The target is a bacterial YbhB/YbcL family Raf kinase inhibitor-like protein.

Target sequence: MQLLSPAFDYGKPIPKKYTCQGINISPPLIFKDVPAEAKSLALIVEDPDVPKNLREDGLWIHWVVYNLSPAITELVEGASIFAVQGLNTSGKGCYEGPCPPDRQHRYFFYCYALDTILPSEENVTRDQLLEVMEGHTIDNAELMGTYEKD

Starting nanobody, numbered sequentially along its chain: QVQLVESGGGMVQPGGSLRLSCAASGFDVKNSNASWVRRAPGKGPEWVSYINKNSSQIDYADSVKGRFTISRDNAKNTLYLQMNSLKPEDTALYYCARLHFLRSGRVRHIWGQGTQVTVSS

A model of the two together, with the target as the first chain:
């Protein structure tokens, strides 16, 4: 399985459009080679470069999505999500773009192919999603982009 | 125990070549995606190259594109970086980095100790 973006290649800067310094919409994503046995996809976007004095775990969760169709081939930029959206670290059920306070940070987009459909719940956190996913992941992929504020 | 060990660094003149190796243990490189990252003196980490688990996606930083080649040997459980046409600005500590997906779905970022590359006339 692969996760790609037509807006940036792996390791490249995320365009300002998808960040707090632009219109702050989700970037376009492409899903390739999803396993035929997959019943759903999950997507988690996180920043592991947060200074520990700001967050004890060093993480900021930017997007939580699950129960995506395994037949999906793309999400267009700013897509309406026909799946369950969980809470980002700001407590909102949507994408939150990069907004690093200090220096260039890395933003990891993780995609998980699951052998089941998960219960649809409100206000699911990234950690709660990971808990219910355990034992169901049959493939995974990642995409990474960087951002540094002007 | 999951471990990455980089080797093949050294001192080379501008225009020279080096081949870096990253030996993996405790996991199978055919099932993981990998990167090379470098840290120049007084600078933060800079991503250099990426290869996915089936080698169908390979990406490079603009500063090294056309000069560096990432590859892997699944039988040896080893990742490589062939560096050609080296420049003084390529001087850095080079790390192999892996993203390891745990059973929980959490991602562990695994780094080696690095291998020094020095490009100096």
């Amino acid at each position: 399985m692969q996760l790609l973006s037509p807006a940036f290649d792996y390791g490249k800067p995320i365009p300002k459009k998808y960040t707090c310094q632009g219109i702050n919409i989700s970037p376009p994503l492409i899903f390739k080679d999803v396993p035929a046995e997959a019943k759903s996809l999950a997507l988690i976007v996180e920043d592991p470069d947060v200074p520990k004095n700001l967050r004890e775990d060093g993480l900021w969760i930017h997007w939580v999505v699950y129960n995506l169709s395994p037949a999906i081939t793309e999400l267009v930029e700013g897509a309406s999500i026909f799946a369950v959206q969980g809470l980002n670290t700001s407590g909102k059920g949507c994408y939150e773009g990069p907004c690093p306070p200090d220096r260039q940070h890395r933003y990891f987009f993780y995609c998980y192919a699951l052998d089941t459909i998960l219960p649809s719940e409100e206000n699911v956190t990234r950690d709660q999603l990971l808990e219910v996913m355990e034992g169901h992941t049959i493939d995974n992929a990642e995409l990474m982009g960087t951002y540094e504020k002007d | 125990q999951v471990q990455l060990v980089e080797s093949g660094g050294g001192m080379v003149q501008p225009g020279g070549s080096l081949r870096l190796s990253c030996a993996a243990s405790g996991f199978d490189v055919k099932n993981s995606n990998a990167s090379w990252v470098r840290r120049a003196p007084g600078k933060g980490p800079e991503w250099v190259s990426y290869i996915n688990k089936n080698s169908s996606q390979i990406d490079y930083a603009d500063s090294v594109k056309g000069r560096f080649t990432i590859s892997r040997d699944n039988a040896k459980n080893t990742l490589y970086l062939q560096m050609n046409s080296l420049k003084p600005e390529d001087t850095a500590l080079y790390y192999c980095a892996r993203l390891h997906f745990l059973r929980s779905g959490r991602v562990r970022h695994i780094w080696g100790q690095g291998t020094q590359v020095t490009v100096s006339s």

None of these binders has been made or assayed, so all structures and binding effects are computed predictions.

The first round makes the edit G105V in CDR3 of the starting nanobody, where Gly105 hydrogen-bonds through its backbone to the target's Tyr112. Predicted affinity decreases sharply. The edited binder cannot be placed reliably on the target, so its contacts are uncertain. Glycine fits tight spaces and allows backbone angles that a branched valine resists, and either property may matter here. The starting sequence remains the working design.

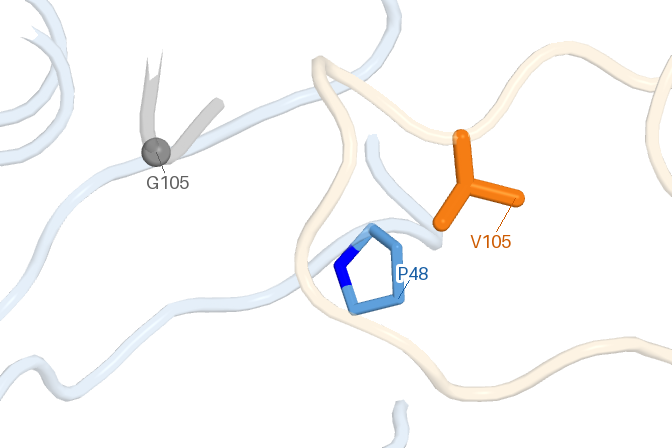
G105V near target Pro48, with the old binder laid onto the new pose; close-ups show the old side chain in gray, the new one in orange and target residues in blue. Dashes in these pictures mark polar contacts in a single prediction; the description keeps to bonds found in a majority of the models.

Next comes S104G, at the neighboring CDR3 serine, which only grazes the target's Leu130 and Glu134. Predicted affinity is much lower, and the edit is dropped. Gly104 makes the same faint contact with those residues, so the contacts do not explain the loss. One possibility is that a glycine next to Gly105 leaves the loop too flexible to hold its shape.

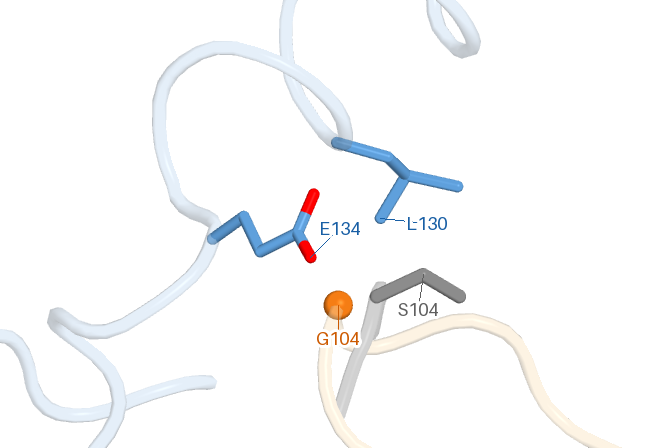
S104G with target Leu130 and Glu134.

Round three tries V107M at a CDR3 valine that rests against the target's Tyr110. The result is a large decrease in predicted affinity, and no dependable binding arrangement emerges. Valine is short and branches close to the backbone, while methionine is long and flexible, so the space beside the tyrosine ring may suit only a compact side chain. Val107 stays.

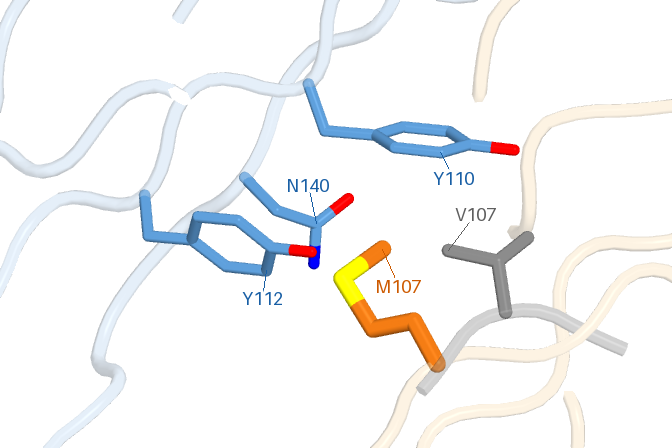
V107M with target Tyr110, Tyr112 and Asn140.

In CDR2, Y50W replaces a tyrosine that lies against the target's Tyr10. Predicted affinity is far lower than for the working design, which keeps Tyr50. The variant's position on the target is uncertain. Tryptophan preserves the aromatic character, so a plausible problem is that its larger ring system does not fit, though the missing hydroxyl could also count.

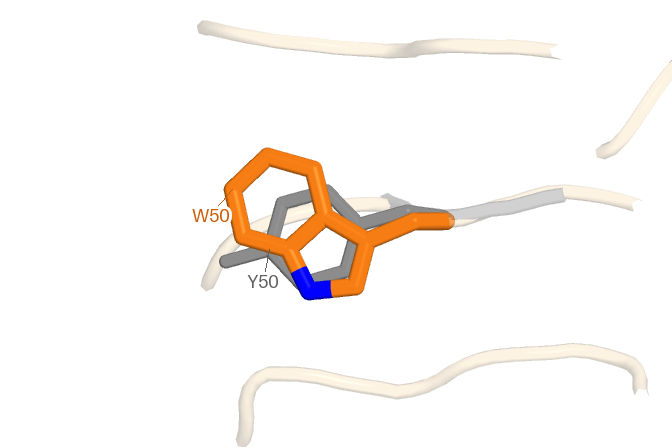
Y50W, with the old binder laid onto the new pose.

Round five makes L99K in CDR3, where the leucine sits against the target's Phe108 and Glu142. Predicted affinity decreases steeply, and the edit is discarded. A lysine might be expected to pair with the glutamate, but there is no trustworthy complex in which to look for such a pair. The cost of burying a long, charged side chain beside Phe108 may outweigh any attraction.

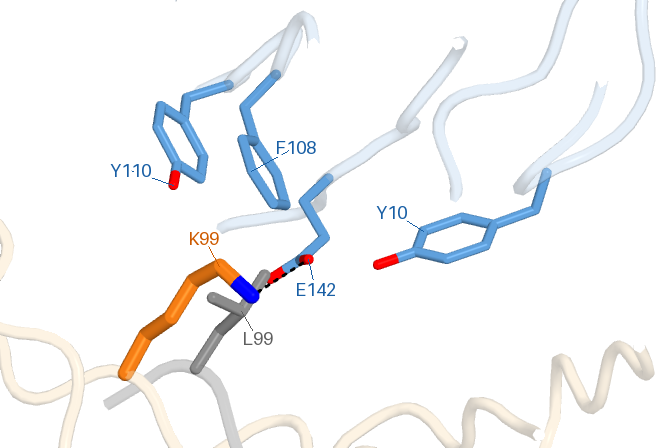
L99K with target Tyr10, Phe108, Tyr110 and Glu142.

The next edit, N33H, falls in CDR1, where Asn33 touches the target's Glu142 and hydrogen-bonds to it. Predicted affinity increases, and this variant becomes the working design. His33 still lies against Glu142 but forms its hydrogen bond with the target's Asn140. Elsewhere, binder Phe101 gains contact with Glu142, and the backbone of binder Tyr60 loses its hydrogen bond to target Lys12. The histidine ring may help by offering a flat face to one residue of this strand and a polar nitrogen to another.

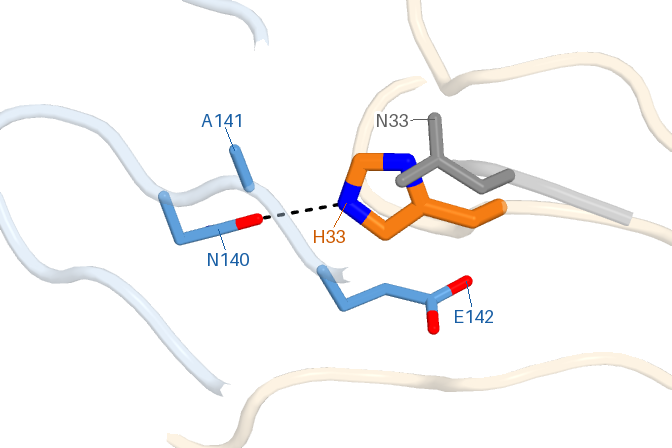
N33H with target Asn140, Ala141 and Glu142.

Round seven combines S56L/H109D. Ser56 in CDR2 only brushes the target's Gln2, whereas His109 in CDR3 leans on target Phe108 and hydrogen-bonds to Tyr110. With the pair, predicted affinity is much lower, and neither edit is kept. The binder has no reliable placement. Trading a well-engaged ring for a short, charged aspartate beside aromatic residues looks like the likelier cause, but neither edit is tested alone.

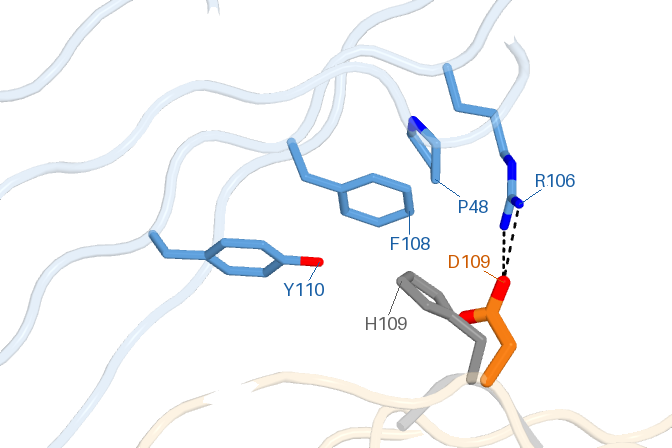
H109D with target Pro48, Arg106, Phe108 and Tyr110.

N31K changes a CDR1 asparagine that has no lasting contact with the target. Predicted affinity decreases, so the working design is unchanged. Lys31 does not engage the target either, although binder Lys53 gains hydrogen bonds to the backbone and side chain of target Asn140. These contacts do not account for the decrease, and they show that added hydrogen bonds need not mean higher predicted affinity.

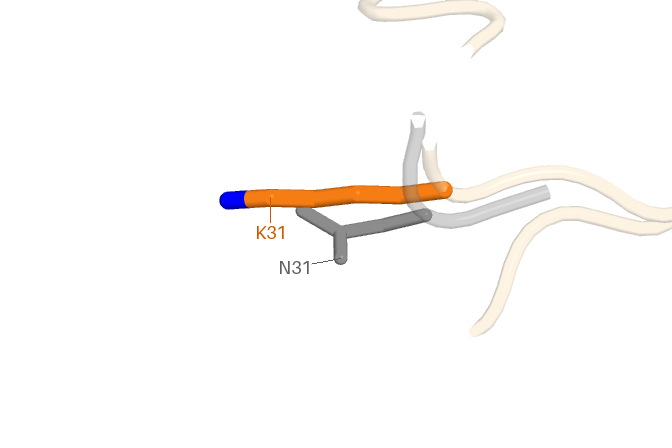
Close-up of N31K on the binder.

Round nine tries N31K/L99N, repeating the edit at the noncontacting Asn31 and also replacing the leucine that rests on target Phe108 and Glu142. Predicted affinity is higher, and both edits enter the working design. Lys31 still makes no steady contact, while Asn99 lies against Glu142 and hydrogen-bonds to it. Binder His109 gains contact with target Pro48. Meanwhile, Glu142 loses a hydrogen bond from binder Tyr50 and its contact with binder Phe101.

Because N31K alone lowers predicted affinity on the same background, L99N probably supplies the gain, though the edits could interact. A small, neutral amide can satisfy the glutamate as leucine cannot, without the length and charge of lysine.

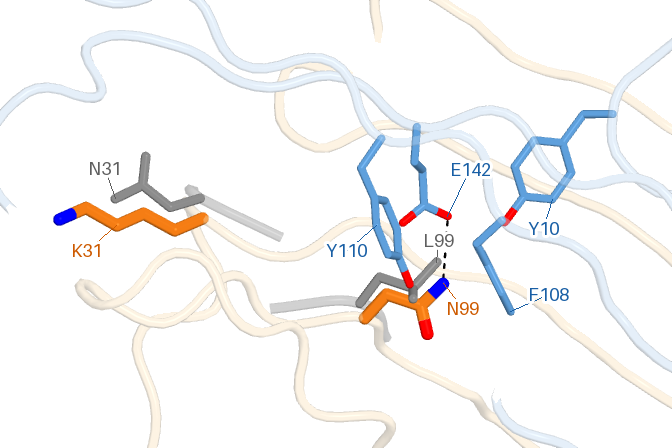
N31K/L99N with target Tyr10, Phe108, Tyr110 and Glu142.

R103K follows, at a CDR3 arginine that skims the target's Glu134 and Gly135. It brings an increase in predicted affinity and is carried forward. Lys103 keeps the positive charge and has only marginal contact with Glu134. The clearer changes lie elsewhere: binder Trp47 meets the target's Arg106, binder Tyr50 regains its hydrogen bond to Glu142, and binder Gln57 reaches target Gln2, while binder Asp59 leaves target Tyr10. The benefit may therefore come from a small shift in how the whole nanobody sits.

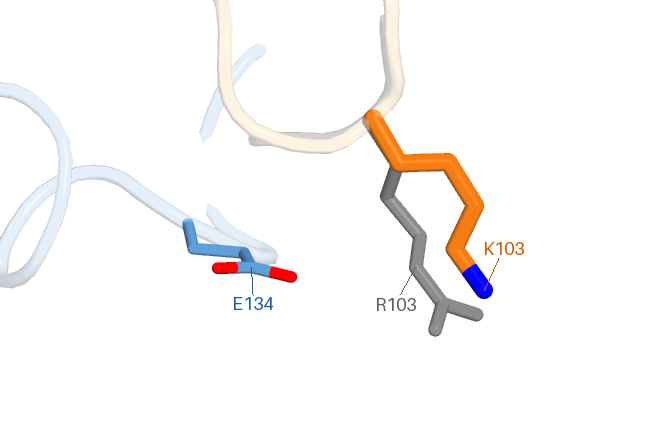
R103K with target Glu134.

Round eleven makes F101P in CDR3, where the phenylalanine ring nestles among the target's Tyr110, Tyr112, Asn140 and Glu142. Predicted affinity decreases greatly, and Phe101 is retained. Pro101 reaches only Tyr110, and the contacts just gained by binder Trp47, Tyr50 and Gln57 disappear. Proline is probably too small to span these target strands as the aromatic ring does, and its constrained backbone may also reshape the loop.

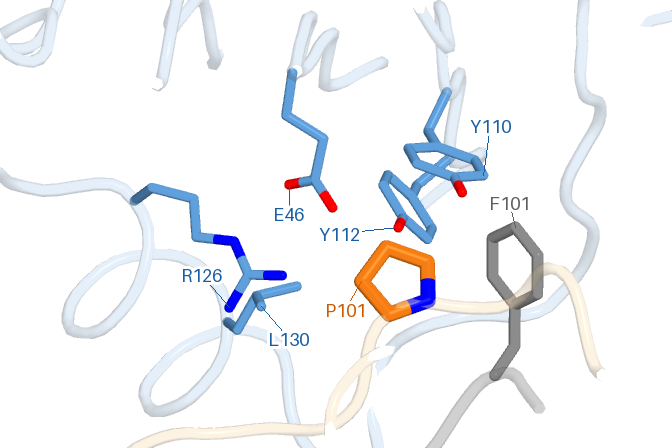
F101P with target Glu46, Tyr110, Tyr112, Arg126 and Leu130, the old binder laid onto the new pose.

H33N then restores the starting residue in place of the histidine that hydrogen-bonds to target Asn140 and touches Glu142. Predicted affinity is essentially unchanged, and the working design keeps His33. Asn33 bonds to Glu142 again, while binder Tyr50 loses its own bond to that glutamate. Binder Lys53 exchanges packing against Asn140 for hydrogen bonds to its backbone and side chain. These polar partners seem able to stand in for one another, which suggests that histidine's earlier advantage depends on the surrounding sequence.

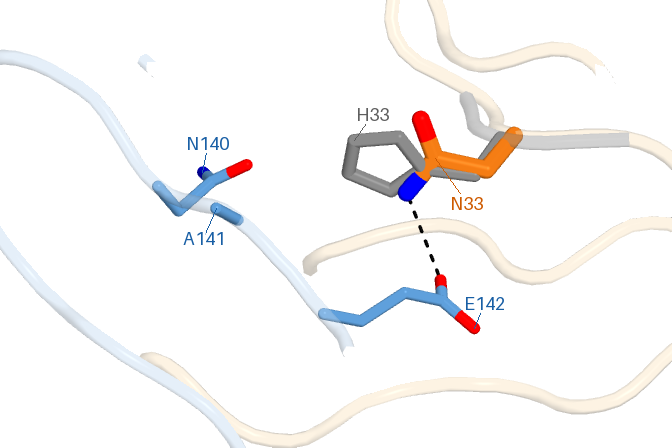
H33N with target Asn140, Ala141 and Glu142.

In round thirteen, Y50G removes the side chain that lies against target Tyr10 and Glu142 and hydrogen-bonds to the latter. Predicted affinity is far lower, so the edit is set aside. Gly50 has no stable contact. Binder His33 and Asp59 now touch Tyr10, His33 loses its bond to target Asn140, and binder Lys53 trades packing on Asn140 for a bond to its backbone. Binder Trp47 also parts from target Arg106. With both glycine and tryptophan faring badly, the site appears to need tyrosine's size, and perhaps its hydroxyl.

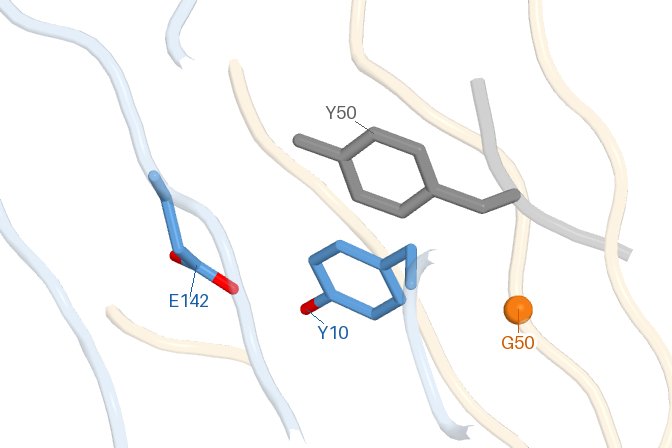
Y50G with target Tyr10 and Glu142.

N54H alters a CDR2 asparagine in glancing contact with the target's Met1. Predicted affinity holds about level, and the edit is not adopted. His54 rests against target Asp139 and hydrogen-bonds to it, while binder Lys53 loses its packing against Asn140. The gain and loss may cancel, or a hydrogen bond at the edge of the interface may be worth little where water can compete.

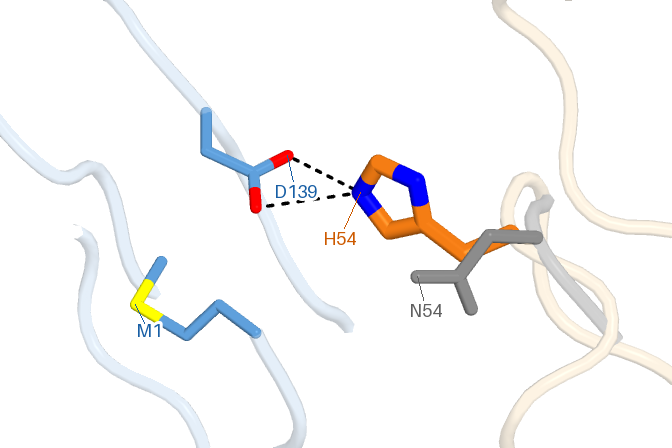
N54H with target Met1 and Asp139.

Round fifteen pairs Y50R/G105A. Tyr50 contacts target Tyr10 and both touches and hydrogen-bonds to Glu142, while the Gly105 backbone bonds to target Tyr112. A large decrease in predicted affinity follows, and both edits are dropped. Arg50 still touches Tyr10 but loses Glu142 despite their opposite charges. Ala105 keeps the backbone bond and adds packing against Tyr112.

Elsewhere, binder Asp59 and Asn99 gain contact with target Tyr10 and Phe108 respectively, and binder Asp62 forms a salt bridge with target Lys12. Binder Trp47 loses target Arg106, binder Gln57 loses target Leu4, and Asn99 loses a hydrogen bond to Tyr10. Both edited positions are sensitive in earlier rounds, so either edit could be responsible.

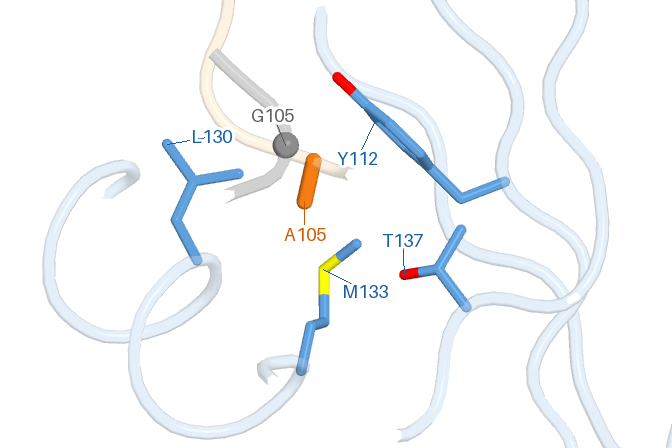
G105A with target Tyr112, Leu130, Met133 and Thr137.

Round sixteen tries K53Y/L102G. Lys53 in CDR2 forms a salt bridge with target Asp139 and lies against Asn140, while Leu102 in CDR3 has no persistent target contact. Predicted affinity is much lower, and the working design stands. The modelled complex is too uncertain to read for contacts. Losing the salt bridge is one plausible cause and loosening CDR3 with a glycine is another, and this round cannot separate them.

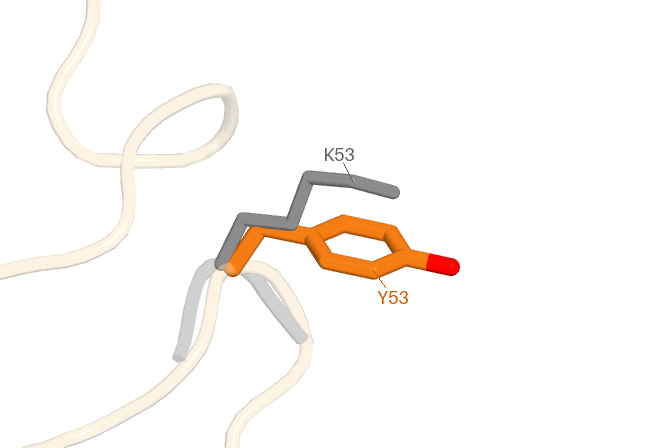
K53Y, with the old binder laid onto the new pose.

The best design overall carries N31K/N33H/L99N/R103K. Its predicted affinity is far higher than that of the starting nanobody, and its interface is modelled with confidence.

Final sequence: QVQLVESGGGMVQPGGSLRLSCAASGFDVKKSHASWVRRAPGKGPEWVSYINKNSSQIDYADSVKGRFTISRDNAKNTLYLQMNSLKPEDTALYYCARNHFLKSGRVRHIWGQGTQVTVSS

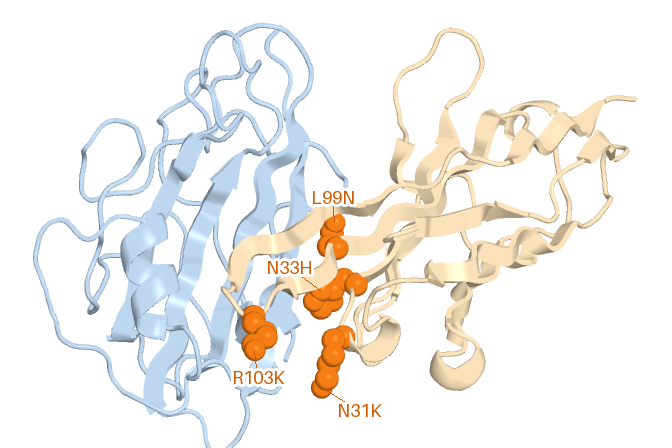
The whole final complex, with the target in pale blue, the binder in pale orange and the side chains that differ from the start as orange spheres.

The predictions favor a binder whose CDR3 fits closely over the target's aromatic strand of Phe108, Tyr110 and Tyr112. That means an aromatic ring at binder position 101, a compact valine at 107, glycine at 105 with its backbone bonded to Tyr112, and probably histidine at 109. Alongside these, the binder's Arg106 pairs with target Asp127 and rests on Leu130, despite the like charge of target Arg126 nearby. Around target Tyr10, the predictions favor tyrosine at binder position 50, with framework Trp47 covering target Tyr10, Gly11, Arg106 and Met144. Binder positions 47 and 106 are never edited, so their value is inferred from contacts alone.

Along the target's polar stretch of Asp139, Asn140 and Glu142, the favored partners are hydrogen-bond donors: a small, neutral asparagine at binder position 99, histidine or asparagine at 33, and probably lysine at 53 for its salt bridge. Lysine is preferred to arginine at 103, apparently for indirect reasons.

The predictions argue against tryptophan or glycine at binder position 50, lysine at 99, proline at 101, valine at 105 and methionine at 107. They also caution against treating lightly engaged loop residues as free to change, since glycine at 104 greatly lowers predicted affinity while leaving that position's contacts as they were.